The starting design is a 93-residue minibinder that lays its second and third helices against a DUF6566 domain-containing protein from Desulfobacterales. Structures and binding outcomes alike are in silico predictions, not measurements.

Target sequence: MKELGIYQTFDNRQFDVKFDSENNCLIATGPLGVSGTSQEIVIEHVYNEDDAEQAFKQFFKTKRYKGFVITAAPDLLASGEWSTKVVIRKQNGSVIKPFSTANKWDYESEADRHCLNLGKQIVDGQAEFSVDDL

Starting binder sequence: SFNGMSFQEQYDVIKKLLDKIDDDLKNKVPKLGKEERAKELEKLGDERGTAGSLLDIMDDQHPDASPAQQKQEMDLFDQIVSVMKLFRKAQAQ

Here is the predicted structure of the unmutated complex.
Amino acid sequence: MKELGIYQTFDNRQFDVKFDSENNCLIATGPLGVSGTSQEIVIEHVYNEDDAEQAFKQFFKTKRYKGFVITAAPDLLASGEWSTKVVIRKQNGSVIKPFSTANKWDYESEADRHCLNLGKQIVDGQAEFSVDDL
Amino acid sequence: SFNGMSFQEQYDVIKKLLDKIDDDLKNKVPKLGKEERAKELEKLGDERGTAGSLLDIMDDQHPDASPAQQKQEMDLFDQIVSVMKLFRKAQAQ
């Protein structure tokens, strides 16, 4: 595996990132300097180390949940705020269904987390939206 | 350990940590001299990183979280964002 260095999340958590060219994935280990809370994150389908930073960022925009893939897709608005927009597909499907609400956020990562939560609510049948046609 | 706790126990641990960081940023840090402030901000930065990691662990361990529990997770995340804003402000002073 090739060491790529330290990658950082929105809230300044640091991960040691390695590229595994044999398995086409990233291995992110962290957070660094936080005893007893080590995580190992495997980010699949990374074929080129030059894509690693975008793949790391995209990992925090995507969640696998109850056989669905939920992706945060907020838009940067003219106000400088971020919209709430999430897209959902079945794990083995190609049809995507978008959902939006009126909520807005100051930061992209803030919007991303709320979008992922909205997606979970939709999959669970806890929102006015539905994925029954997927 | 944290991993063996219930959802509510994990929530309480993270909430207590974030409340402590928030209070220290508002009430302790402004009263410190420059050298002690730098030391305290380093410590609080580490604690903020811990809170973020604990929240991610809690989220991963509870894929079947109830609507009320999902709301609690989002409330903790919103507090992390609030603490980040306070931290950045304190670093700029």
């Amino acid at each position: 595996m090739k060491e790529l260095g330290i990658y950082q999340t929105f809230d300044n958590r640091q991960f040691d990132v390695k590229f595994d060219s044999e398995n086409n994935c990233l291995i992110a280990t962290g957070p660094l300097g936080v005893s007893g809370t080590s995580q190992e994150i495997v980010i699949e389908h990374v074929y080129n180390e030059d894509d690693a930073e975008q793949a790391f960022k995209q990992f925090f925009k995507t969640k696998r949940y109850k056989g669905f893939v939920i992706t945060a897709a907020p838009d940067l608005l003219a106000s400088g705020e971020w919209s709430t927009k999430v897209v959902i597909r079945k794990q083995n499907g190609s049809v995507i269904k978008p959902f939006s609400t009126a909520n807005k956020w100051d930061y992209e990562s803030e919007a991303d987390r709320h979008c992922l939560n909205l997606g979970k609510q939709i999959v669970d049948g806890q929102a006015e939206f539905s994925v029954d046609d997927l | 350990s944290f991993n063996g706790m219930s959802f509510q126990e994990q929530y309480d641990v993270i909430k207590k940590l974030l409340d402590k960081i928030d209070d220290d940023l508002k009430n302790k840090v402004p009263k410190l001299g420059k050298e002690e402030r730098a030391k305290e901000l380093e410590k609080l930065g580490d604690e903020r990183g811990t809170a973020g990691s604990l929240l991610d662990i809690m989220d991963d361990q509870h894929p079947d979280a109830s609507p009320a529990q999902q709301k609690q997770e989002m409330d903790l995340f919103d507090q992390i964002v609030s603490v980040m804003k306070l931290f950045r402000k304190a670093q700029a002073q």

On binder helix 2, Asp56 forms salt bridges with target Arg13 and Arg113, while binder Asp59 and Asp60 pair with target lysines. Helix 3 is more hydrophobic at the interface, setting its Met74, Phe77, Val81 and Met84 against the target. Each variant makes one substitution in the running best, which is initially this design.

Problem: Would the Phe77Tyr variant bind the target better or worse than the running best?

Solution: Worse, the model predicts. Binder Phe77 rests against target Glu110 and Arg113, whereas tyrosine keeps only Arg113, and binder Met84 loses target Asp11. The added hydroxyl may shift the ring and disturb neighbouring packing.

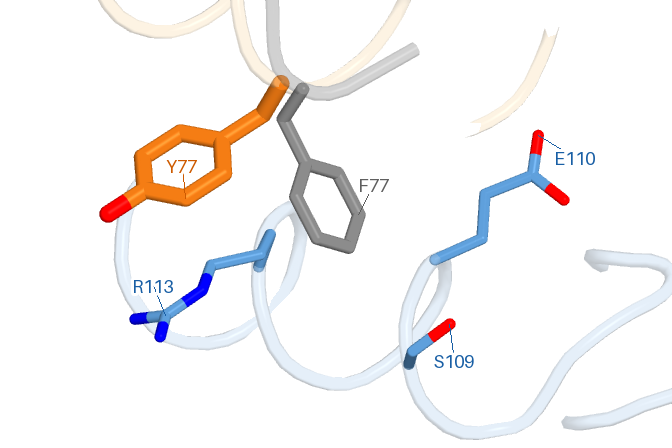
Phe77Tyr, with the old side chain in gray, the new one in orange, and target Ser109, Glu110 and Arg113 in blue. Throughout, dashed lines are the polar contacts of just the one model drawn; the text goes by what most predictions agree on, which may be fewer bonds.

Problem: Should Glu73Leu go into the affinity-maturation round?

Solution: No; it seems to undermine predicted binding. Glu73, on binder helix 3, only grazes target Arg113, and leucine finds no steady partner. Binder Lys85 gains a salt bridge to target Glu110, but binder Phe77 and Val81 lose their packing against Glu110 and Tyr107, respectively. An acid near the arginine may help even without close contact.

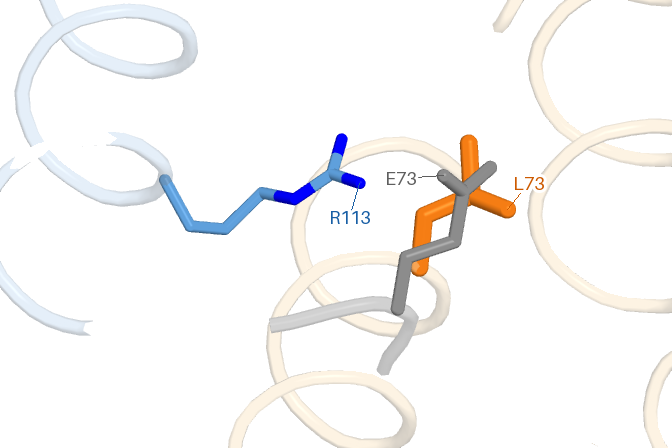
Glu73Leu beside target Arg113.

Problem: Does the Val81Leu variant represent an improvement in binding?

Solution: No, a predicted regression. This helix 3 side chain trades target Tyr107 for Phe10 and Glu110. Salt bridges from binder Asp56 to target Arg113 and from binder Lys85 to target Asp106 disappear, suggesting that the longer leucine changes how the binder sits.

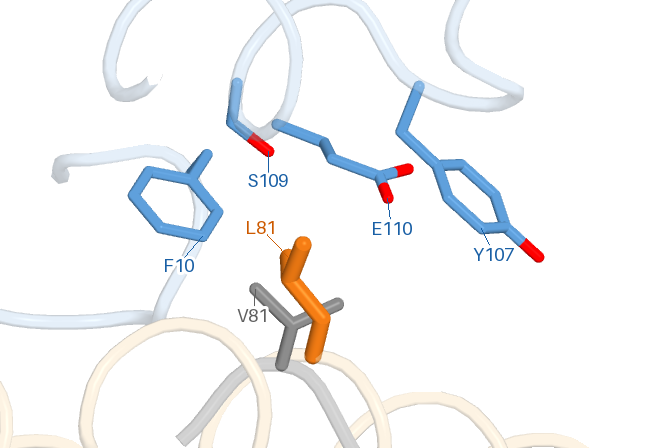
Val81Leu among target Phe10, Tyr107, Ser109 and Glu110.

Problem: Would the Met74Asp variant bind better or worse than the running best?

Solution: Far worse, by prediction. Binder Met74 lies across Arg113, His114 and Asn117 on a target helix. With aspartate, the model cannot place the binder reliably. A short, charged group probably cannot replace methionine's flexible nonpolar surface, even beside an arginine.

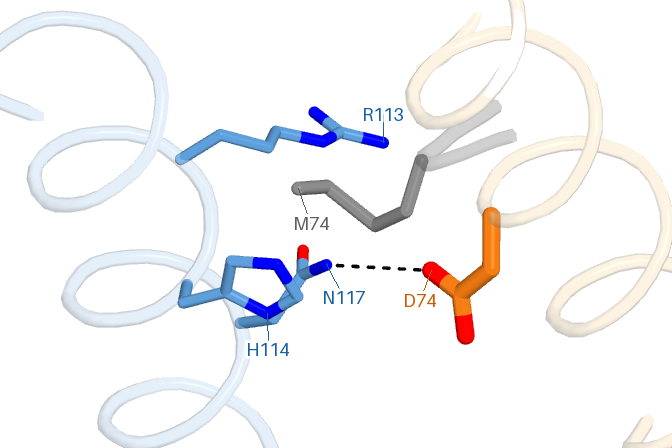
Met74Asp with target Arg113, His114 and Asn117.

Problem: Should Leu55Phe be taken forward?

Solution: No; it is expected to weaken binding. Leu55, on binder helix 2, just brushes target Arg113, and the variant has no dependable bound arrangement. The rigid ring may fit poorly here, though no contacts are available to confirm this.

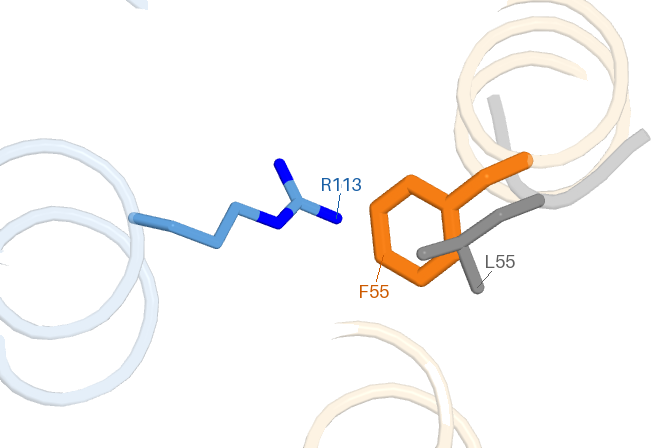
Leu55Phe beside target Arg113.

Problem: Is the Gln70Glu variant an improvement?

Solution: No, computed binding regresses. Gln70, on binder helix 3, lightly touches target Tyr65, Asn117, Gln121 and Asp124, while the glutamate variant's placement is uncertain. Swapping an amide for an acid removes a hydrogen-bond donor and may repel Asp124.

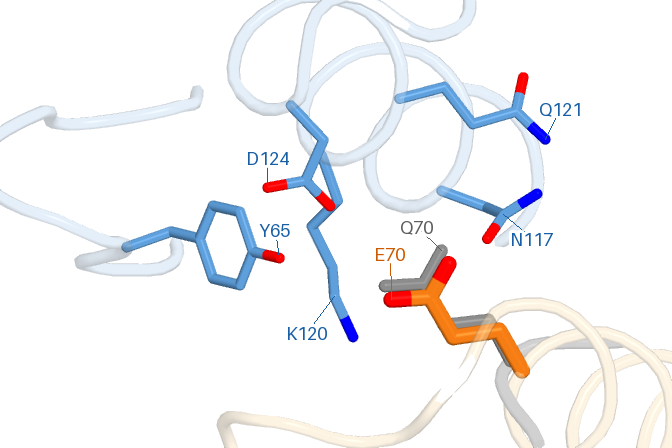
Gln70Glu among target Tyr65, Asn117, Lys120, Gln121 and Asp124.

Problem: Would the Ser53Thr variant bind better or worse?

Solution: Worse, according to the model. Ser53, on binder helix 2, nestles against Pro31 in a target loop. Threonine yields no trustworthy complex, perhaps because its extra methyl group crowds that close approach.

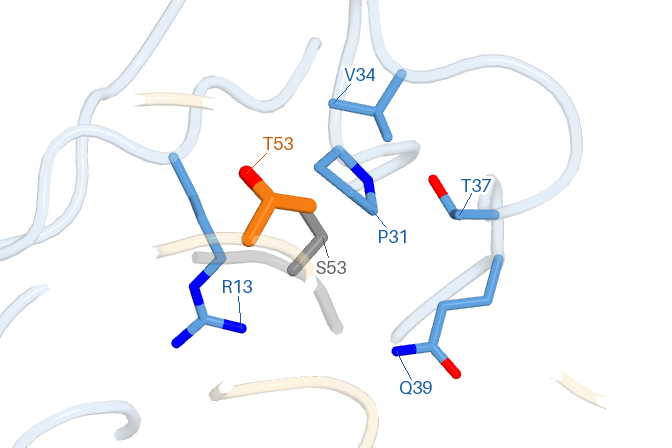
Ser53Thr with target Arg13, Pro31, Val34, Thr37 and Gln39.

Problem: Should Asp56Tyr go into the affinity-maturation round?

Solution: No; it is predicted to undermine binding severely. Binder Asp56 bridges target Arg13 and Arg113, and with tyrosine the binder finds no convincing position. Losing the charge between two arginines while adding bulk is the likely cause.

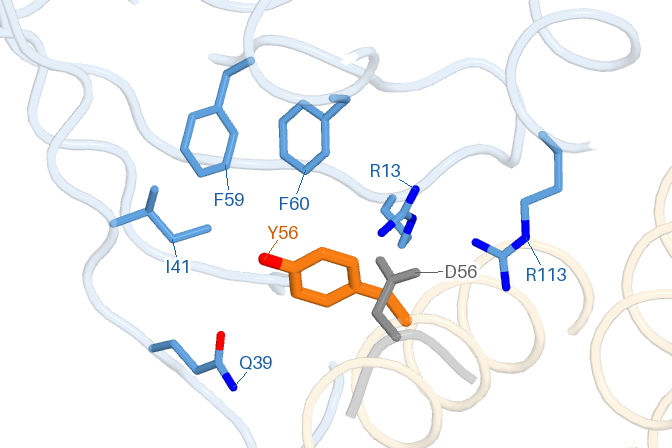
Asp56Tyr with nearby target residues, including Arg13, Phe60 and Arg113.

Problem: Does the Met74Asn variant improve binding?

Solution: No, it is a large predicted regression. Where methionine covers target Arg113, His114 and Asn117, asparagine leaves the bound arrangement unresolved. Since this neutral residue also fares very badly, charge alone is unlikely to explain the aspartate result. Both probably lack the necessary reach and hydrophobic surface.

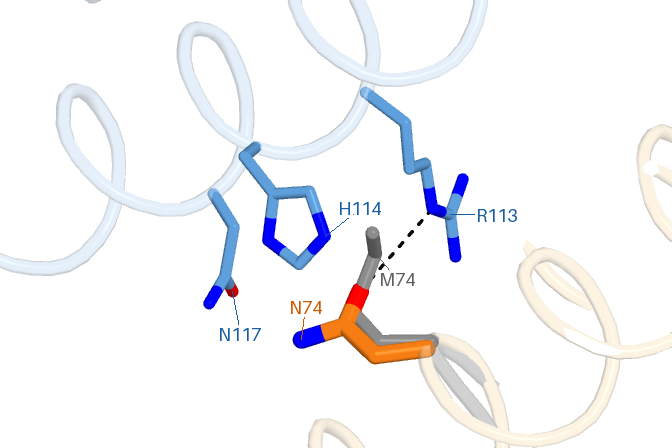
Met74Asn with target Arg113, His114 and Asn117.

Problem: Would the Asp64Gln variant bind better or worse than the running best?

Solution: Neither; predicted binding is about the same. Asp64 sits in a binder loop without a lasting target contact, and glutamine merely skims target Lys66. The position appears peripheral, and the starting design remains the running best.

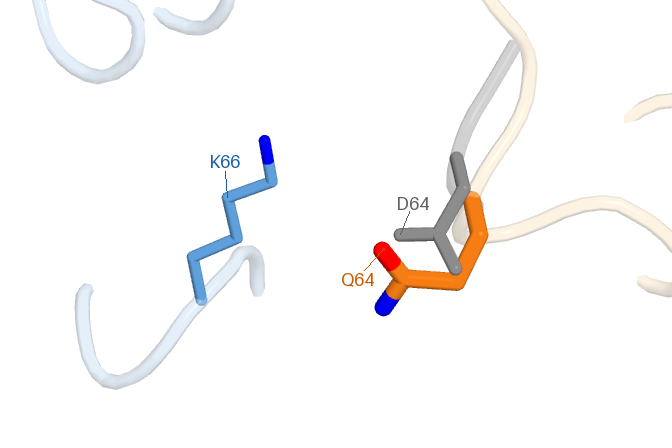
Asp64Gln beside target Lys66.

Problem: Should Ile80Met be taken forward?

Solution: No; modelled binding falls sharply. Ile80, on binder helix 3, has only a glancing contact with target Asp11, yet the methionine variant cannot be positioned with confidence. That contact does not explain so large a loss. Isoleucine may instead support the binder's own packing.

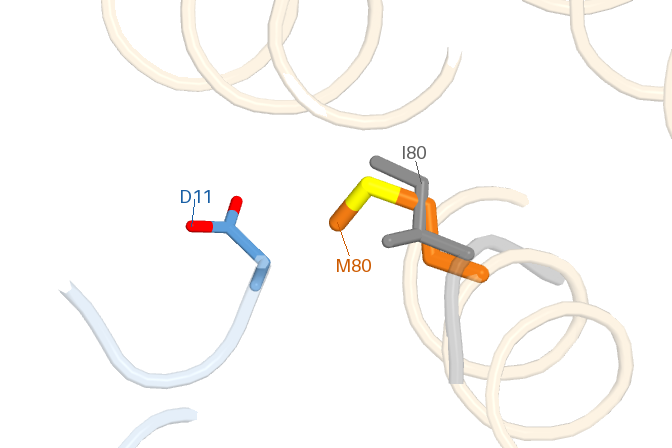
Ile80Met beside target Asp11.

Problem: Does the Met84Ile variant represent an improvement in binding?

Solution: Yes, a predicted improvement, and it becomes the running best. Both side chains reach from helix 3 to target Phe10 and Asp11, so the partners alone do not explain the gain. The less flexible isoleucine may fit this target loop more snugly.

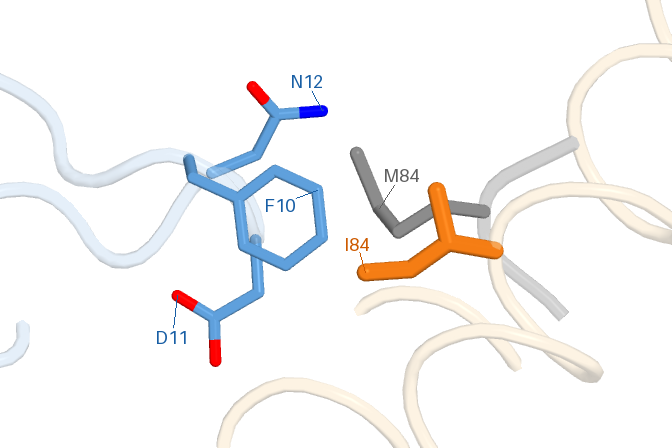
Met84Ile with target Phe10, Asp11 and Asn12.

Problem: Would adding Ile21Val make the running best bind better or worse?

Solution: Better, the model predicts, so it is kept alongside Met84Ile. Neither residue at this helix 1 position touches the target steadily. Elsewhere, binder Asp46 gains packing against target Val34 and hydrogen bonds to target Ser35, while binder Thr50 loses Val34 and binder Asp56 loses its bridge to target Arg113. The effect seems indirect, perhaps through a shift between the binder's helices.

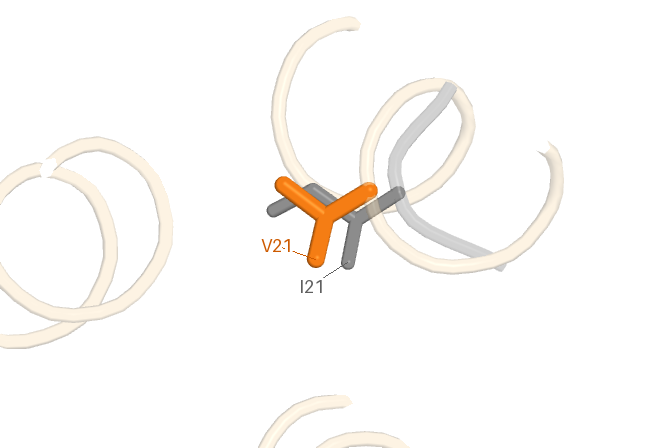
Ile21Val, with no target residue close enough to be drawn.

Problem: Should Arg48Thr go into the affinity-maturation round?

Solution: Yes; it seems to boost predicted binding and joins the running best. Arg48, on binder helix 2, hydrogen-bonds to the backbone of target Asp11, which threonine only grazes. However, the backbone of binder Gly45 now hydrogen-bonds to target Asn12, and that of binder Gly49 to the Asp11 backbone. Binder Thr50 regains target Val34 as binder Asp46 lets go of Val34 and Ser35. The smaller side chain plausibly lets the helix approach more closely.

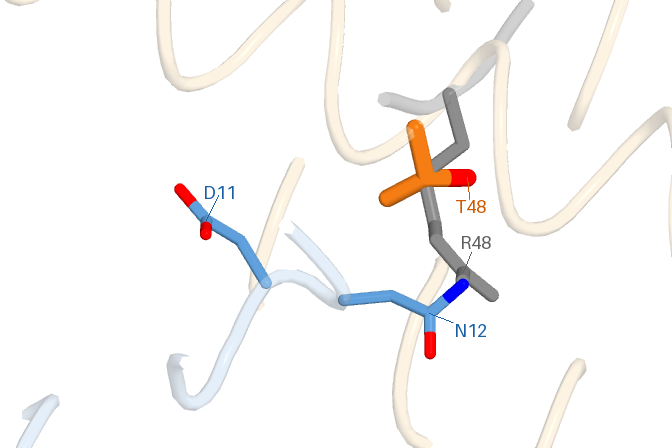
Arg48Thr with target Asp11 and Asn12.

Problem: Is the Leu55Glu variant an improvement?

Solution: No, a large computed regression. In the running best, binder Leu55 lies against target Arg113. Glutamate forms a salt bridge with that arginine, but binder Leu54 loses target Thr37 and binder Gln70 loses a hydrogen bond to target Tyr65. The new charge pair apparently cannot repay these losses. Together with the phenylalanine result, this suggests a preference for leucine's nonpolar shape.

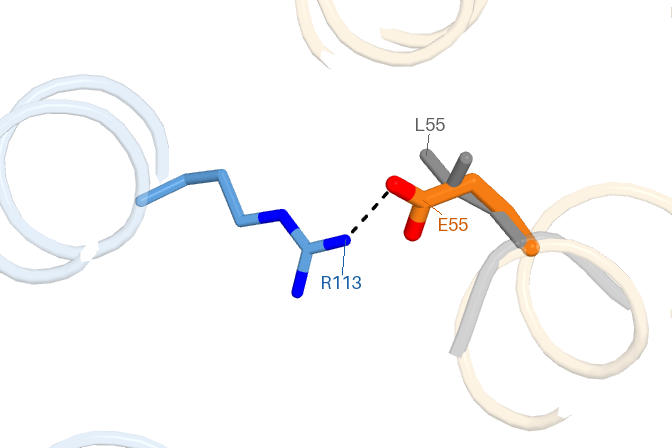
Leu55Glu beside target Arg113.

Problem: Would the Gly52Phe variant bind better or worse than the running best?

Solution: Far worse, by prediction. Gly52, on binder helix 2, makes faint contact with target Asp11 and Arg13. Phenylalanine presses against both, and binder Arg88 gains target Tyr107, but the backbone hydrogen bonds of binder Gly45 and Gly49 vanish. The ring probably wedges the helix away from the target.

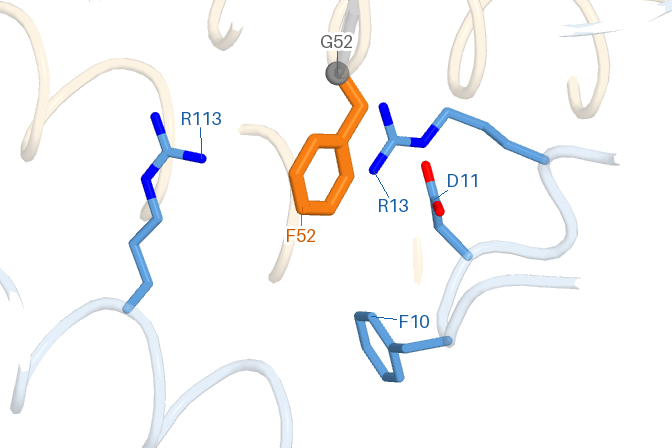
Gly52Phe with target Phe10, Asp11, Arg13 and Arg113.

The best design overall carries Met84Ile, Ile21Val and Arg48Thr. It is predicted to bind far better than the start, and its interface is modelled with confidence.

Final binder sequence: SFNGMSFQEQYDVIKKLLDKVDDDLKNKVPKLGKEERAKELEKLGDETGTAGSLLDIMDDQHPDASPAQQKQEMDLFDQIVSVIKLFRKAQAQ

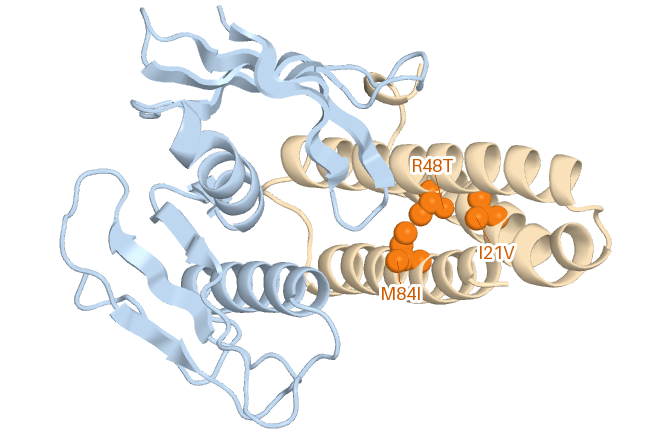
The final complex, with the target in pale blue, the binder in pale orange, and the side chains changed by Met84Ile, Ile21Val and Arg48Thr as orange spheres.

Against this target, the predictions favor a helix 2 that approaches closely and carries well-placed acids. Binder Gly45, Thr48, Gly49 and Gly52 appear to leave room for backbone hydrogen bonds to target Asp11 and Asn12. Binder Thr50, Ser53, Leu54 and Leu55 meet target Val34, Pro31, Thr37 and Arg113, respectively. Binder Asp56 pairs with target Arg13 and Arg113, while binder Asp59 and Asp60 share target Lys63, with Asp59 also reaching target Lys120.

On helix 3, they favor hydrophobic side chains of particular shapes: a long Met74 across target Arg113, His114 and Asn117, an aromatic Phe77 against target Glu110 and Arg113, a compact Val81 at target Tyr107, and a branched Ile84 at target Phe10 and Asp11. Around these, binder Gln70 hydrogen-bonds to target Tyr65 and Asp124, binder Asp78 does so to target His114, and binder Lys85 pairs with target Asp106. Binder Val21 and Ile80 are preferred despite little or no target contact.

The predictions disfavor added bulk at binder positions 52, 53, 77 and 81, short polar residues at 74, an aromatic ring at 55, new acids at 55 or 70, and replacing the acids at 56 or 73 with large uncharged residues. A new contact is worth judging together with whatever it displaces.